# Designing a nanobody for a charged, helical surface

A surface that mixes charged and nonpolar side chains poses a chemical problem: a binder must cover the greasy patches without stripping water from charges that it leaves unpaired. Such a site lay on the putative monovalent cation/H+ antiporter subunit E from Corynebacterium, and the binder was a nanobody (VHH).

Target sequence: MNTLIYIPWLIKEIVVSAVTLAFSALRPHTGFDPVVVAYPLRVRSQWQIFWFSTSITVTPGTLSLGLRAPKREGDPTILLVQAVHGADPREVVDGLADMEARLAPAVRGQELQLAEDYYRRVS

Starting nanobody: QVQLQESGGGLVQPGGSLRLSCAASGDISDFYSEGWYRQSPGKQRELVATIYDDGPTTHVYSVKGRFTISRENAKNAWYLQMNSLKPEDTGVYYCHARFGFLNGSWGQGTQVTVSS

Numbering runs sequentially along each chain, with no antibody scheme. Every structure and effect described here was computed, and none was measured.

The site was largely helical. One side presented target W9, K12, E13 and V16, the other presented E91, D94, G95, D98 and R102, and the rest lay mostly in loops. Each candidate was built on, and compared with, the best design so far, called the incumbent.

## 1. Y32N/F101L

Y32N/F101L left predicted binding about the same. In CDR1, asparagine kept tyrosine's hydrogen bonds to target W9, K12 and E13 and added a backbone hydrogen bond with target R102. In CDR3, leucine covered most of phenylalanine's patch, including target T62, G95, L96 and M99. Neither aromatic ring seemed essential, but the starting design remained the incumbent.

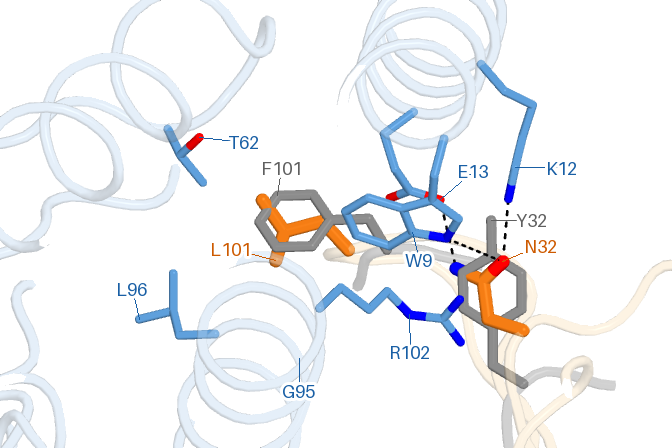
Y32N/F101L near target W9, E13, T62 and G95, with old side chains gray, new ones orange and target residues blue. Here and below, any dashes link polar atoms that lie close in one sampled model; the text follows the consensus of the predictions, so the two can differ.

## 2. Y32N/F101L/G104K

With Y32N/F101L/G104K, predicted binding was stronger. Binder G104, in CDR3, had offered target E91 only a backbone hydrogen bond, whereas lysine packed against that glutamate and formed a salt bridge. Because the other two changes had been neutral together in candidate 1, the gain pointed to the lysine, plausibly through charge pairing. All three were carried forward.

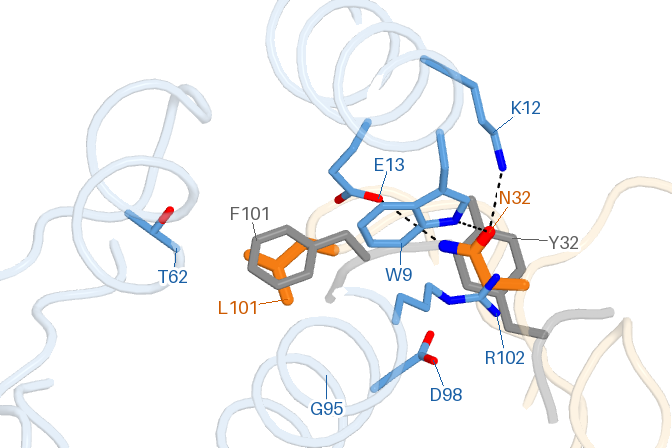
The Y32N and F101L changes beside target W9, K12, E13, T62 and R102.

## 3. F99L

F99L made little difference to predicted binding. This CDR3 position kept its packing against target V16 but lost both packing and a backbone hydrogen bond with target K12. A smaller nonpolar side chain apparently sufficed, though the change was not adopted.

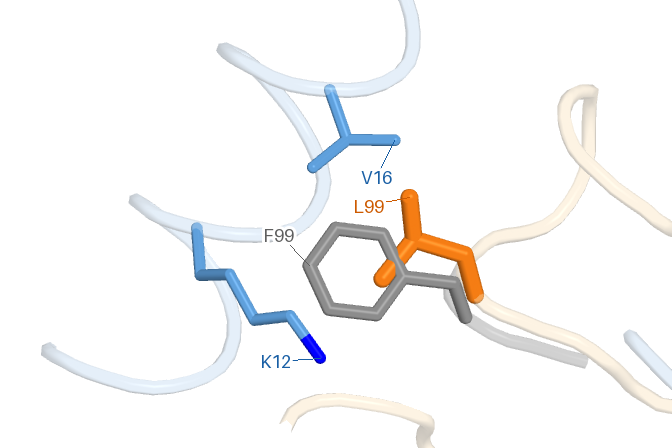
F99L next to target K12 and V16.

## 4. N32R/D53P/L101V

Predicted binding was much weaker for N32R/D53P/L101V, and no reliable complex emerged. In the incumbent, binder N32 had hydrogen-bonded to several target residues, D53 in CDR2 had paired with target R102, and L101 had rested on target T62 and G95. Trading an acid for proline and adding an arginine could disfavor binding near R102, but no single change could be blamed.

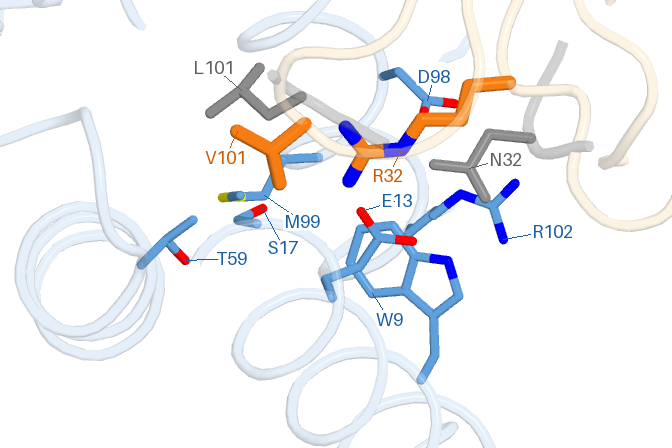
N32R and L101V with target W9, E13, M99 and R102.

## 5. N32L/P56S/R98Y

N32L/P56S/R98Y also gave much weaker predicted binding, with the nanobody's placement uncertain. Leucine could not reproduce the side-chain hydrogen bonds of binder N32, and tyrosine could not replace the salt bridge from binder R98 to target E91. Binder P56 had packed against target R108. Any of these losses might have contributed.

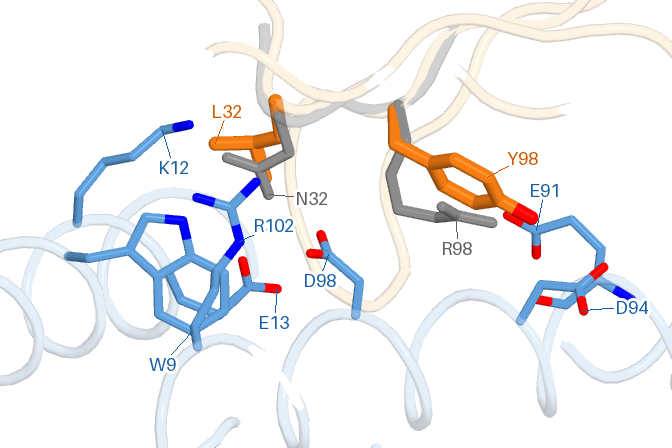
N32L and R98Y laid onto the earlier design's pose, near target W9, E13, E91 and D94.

## 6. H96N

H96N alone made predicted binding much weaker. At the base of CDR3, histidine had both packed against and hydrogen-bonded to target E91, while the shorter asparagine scarcely reached it. Binder F99 also lost packing against target K12 and V16. Polarity was evidently not enough; the ring's reach and shape probably mattered.

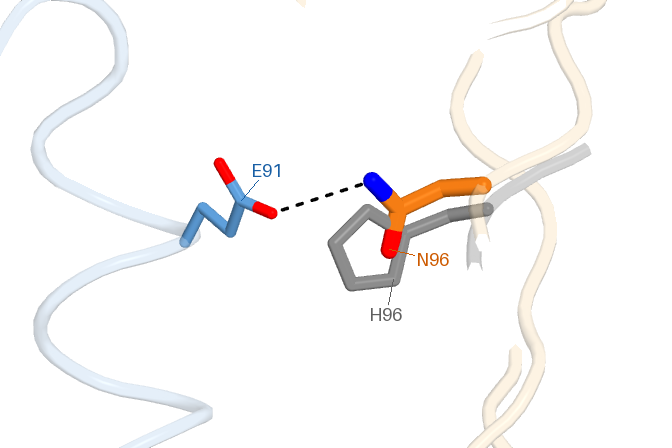
H96N beside target E91.

## 7. F99L/K104S

For F99L/K104S, predicted binding was weaker. Binder L99 only grazed target K12 and V16, and serine replaced the lysine's packing and salt bridge at target E91 with a hydrogen bond. Since F99L alone had been neutral, losing the long, charged side chain was the likelier cause.

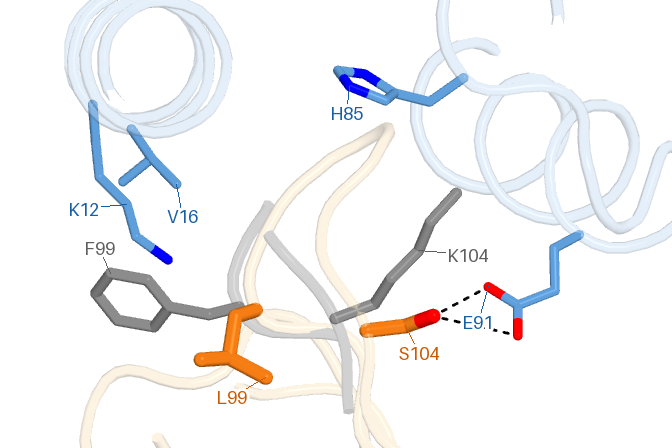
F99L and K104S with target K12, V16, H85 and E91.

## 8. D53W/L101V/L102I

D53W/L101V/L102I led to much weaker predicted binding and no trustworthy arrangement of the chains. Tryptophan removed the acid that had paired with target R102. Valine and isoleucine brought branching close to the CDR3 backbone, where leucines had met target T62 and G95, and S17, T20 and H85, respectively. These effects could not be separated.

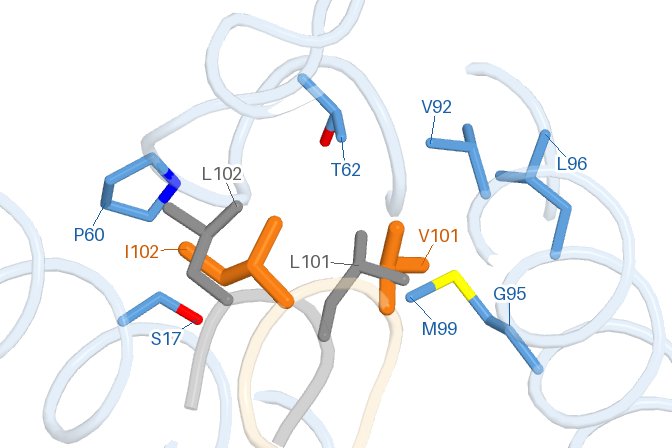
L101V and L102I among target S17, T62, G95 and M99.

## 9. G100S

Predicted binding became stronger with G100S. Glycine in CDR3 had made only glancing contact with target E13 and V16, whereas serine packed against V16. A small side chain may have filled a gap or restrained the flexible loop, enough to outweigh some packing lost elsewhere. This candidate became the incumbent.

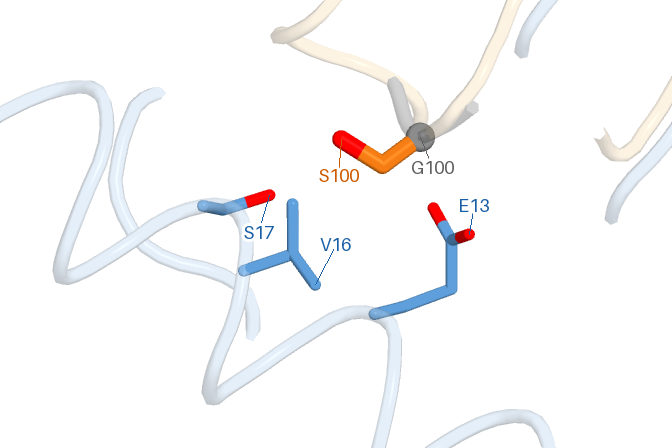
G100S near target E13, V16 and S17.

## 10. K104R

K104R produced much weaker predicted binding. Arginine kept both the packing and the salt bridge with target E91, so the local contacts did not explain the result. Packing elsewhere disappeared, including that of binder L47 against target D94, suggesting that the broader guanidinium group shifted the fit. Conserving a charge did not make a change safe.

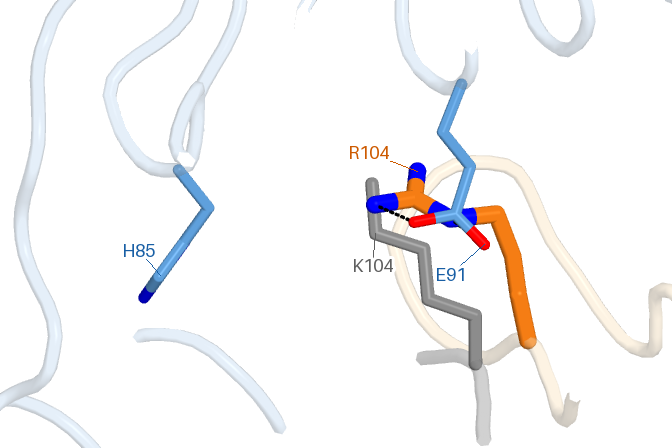
K104R beside target H85 and E91.

## 11. Y52E/L102Q/N103T

Y52E/L102Q/N103T had no clear effect on predicted binding. In CDR2, glutamate replaced tyrosine's packing against target D98 and R108 with a salt bridge to R108, but sat close to the like charge of D98. Binder Q102 added hydrogen bonds to target H85 and the P60 backbone, while T103 kept the bond to target T20 but lost contact with V16. Gains and costs may have cancelled, and the incumbent stayed.

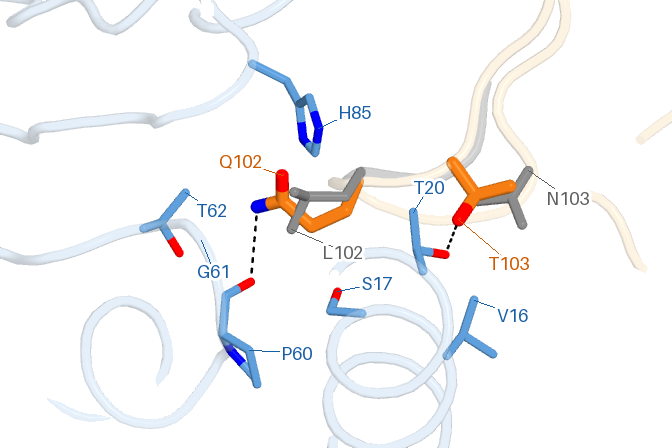
L102Q and N103T with target V16, T20, P60 and H85.

## 12. P56G/T58Y/K104S

With P56G/T58Y/K104S, predicted binding was much weaker. In CDR2, glycine gave up most of proline's contact with target R108, while tyrosine reached target G109. Serine at binder position 104 again exchanged the salt bridge to target E91 for a hydrogen bond. This echoed candidate 7, although the CDR2 changes could have shared responsibility.

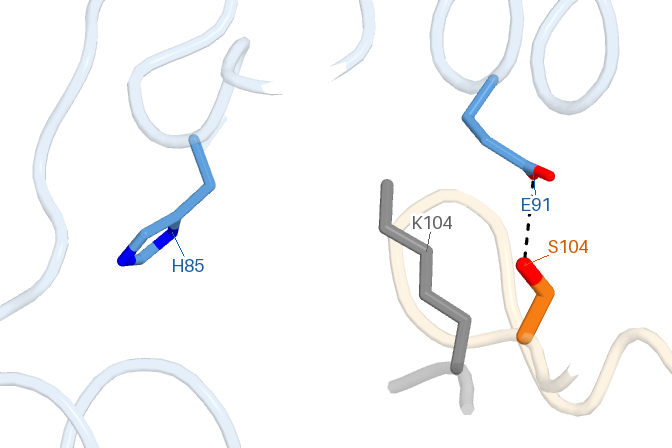
K104S near target H85 and E91.

## 13. H96Y/L102Q

H96Y/L102Q left predicted binding much weaker. Unlike histidine, tyrosine made no lasting contact with target E91. Glutamine kept leucine's packing against target S17 and G61 and hydrogen-bonded to H85. Because L102Q had been tolerated in candidate 11, suspicion fell on H96Y: a larger ring seemed no better a substitute than the smaller amide.

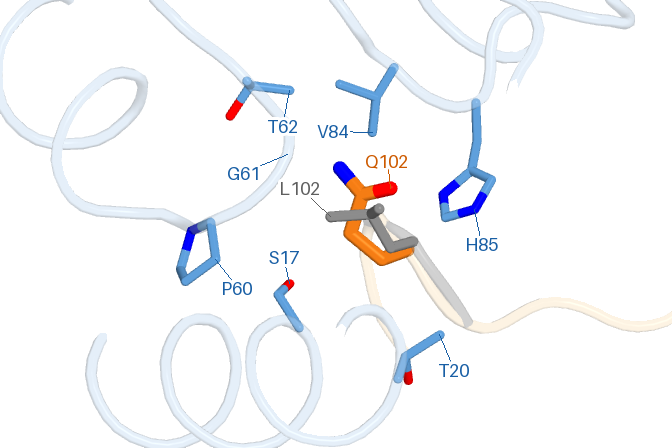
L102Q among target S17, T20, G61 and H85.

## 14. F99L/L102V

F99L/L102V gave stronger predicted binding. Binder L99 preserved the contacts with target K12 and V16. Valine, though smaller than leucine, extended packing from target S17 and G61 to T20 and H85, and binder S100 gained a hydrogen bond to S17. The loop may have settled more closely. F99L had been neutral only before G100S, and L102V was never tried alone, so the credit went to the pair, which joined the incumbent.

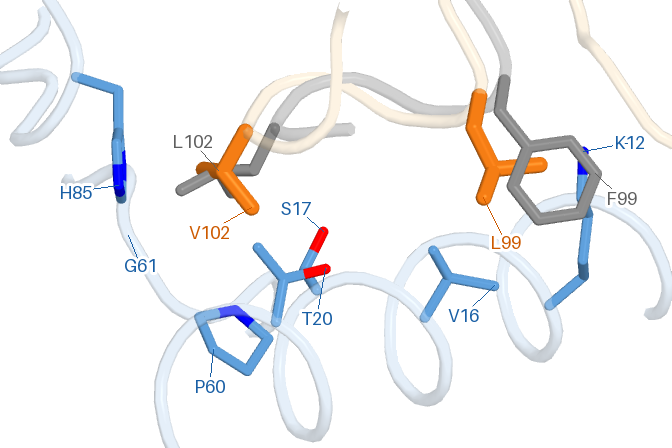
F99L and L102V with target K12, V16, S17, T20 and H85.

## 15. T58R

Predicted binding was essentially unchanged by T58R. Threonine in CDR2 had lacked a consistent partner, and arginine formed a salt bridge with target E111. At the rim of an interface, such a pair may barely repay the loss of water and flexibility. The change was not kept.

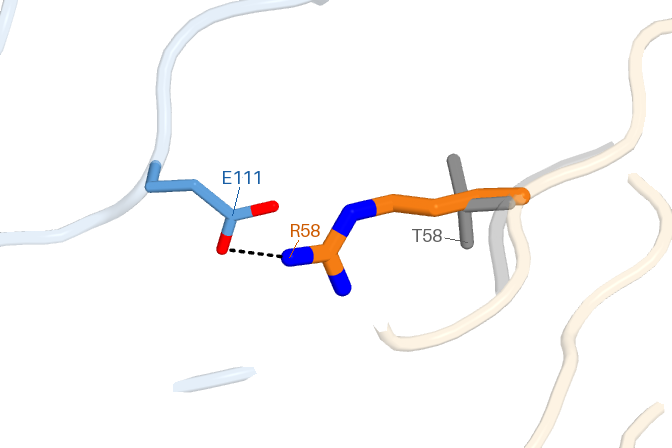
T58R beside target E111.

## 16. L101V/N103S/K104R

L101V/N103S/K104R resulted in much weaker predicted binding. Valine retained target G95 and M99 but lost leucine's packing against T62 and L96. Serine preserved the contacts with target T20, and arginine those with H85 and E91. K104R had already been costly alone, so the shorter reach of valine was only a possible additional cause.

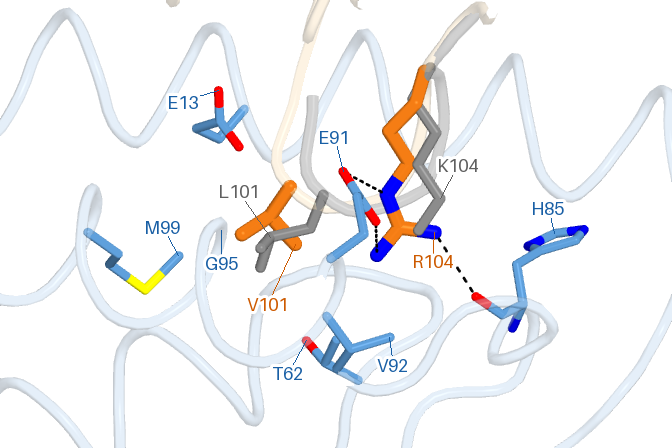
L101V and K104R with target T62, H85, E91, G95 and M99.

## 17. N32Y/V102L

For N32Y/V102L, predicted binding was much weaker, and the complex could not be placed with confidence. Binder N32 had hydrogen-bonded to target W9, K12 and E13, and V102 had nestled against target S17, T20, G61 and H85. Both changes restored starting residues, which suggested that the remodelled interface no longer accommodated one or both larger side chains.

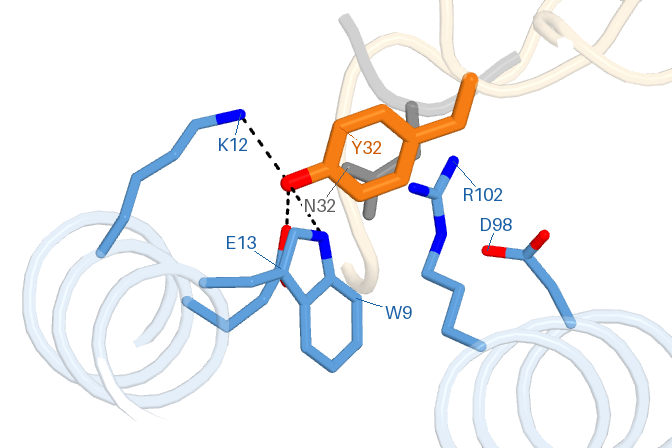
N32Y near target W9, K12, E13 and R102.

## The resulting design

Candidate 14 was the best overall, carrying Y32N/F99L/G100S/F101L/L102V/G104K. Its predicted binding was far stronger than that of the start, and its interface was modelled with confidence.

Final nanobody: QVQLQESGGGLVQPGGSLRLSCAASGDISDFNSEGWYRQSPGKQRELVATIYDDGPTTHVYSVKGRFTISRENAKNAWYLQMNSLKPEDTGVYYCHARLSLVNKSWGQGTQVTVSS

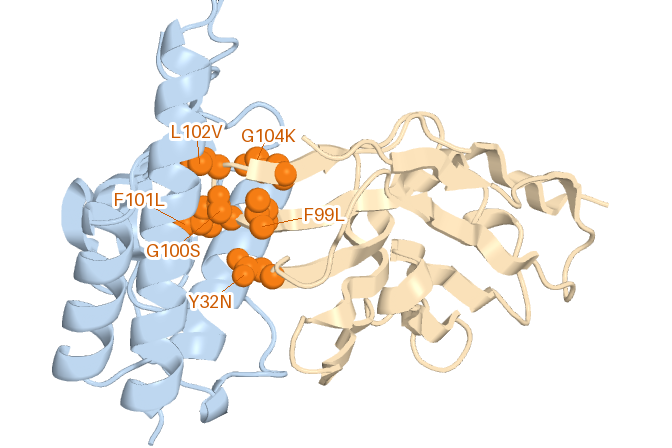
The whole final complex, with the target pale blue, the binder pale orange and side chains differing from the start as orange spheres.

## What this target asked of a binder

The predictions favored surrounding target E91 with binder H96, R98 and K104: a histidine to pack and hydrogen-bond, and two positive side chains to pair with the acid. Along CDR3 they favored modest side chains, with binder L99 and S100 against target V16, L101 over target T62, G95, L96 and M99, V102 against target S17 and H85, and a hydrogen-bonding residue at 103 for target T20. Binder N32 supplied compact polar contacts to target W9, K12 and E13, and D53 supplied an acid for target R102.

The predictions argued against replacing binder H96 or exchanging K104 for arginine or serine. Valine at 101, loss of the acid at 53 and larger residues at 32 also accompanied much weaker predicted binding, though only in combinations. An extra salt bridge at the rim brought no clear gain; the predictions favored close fit and suitable charge partners at the center.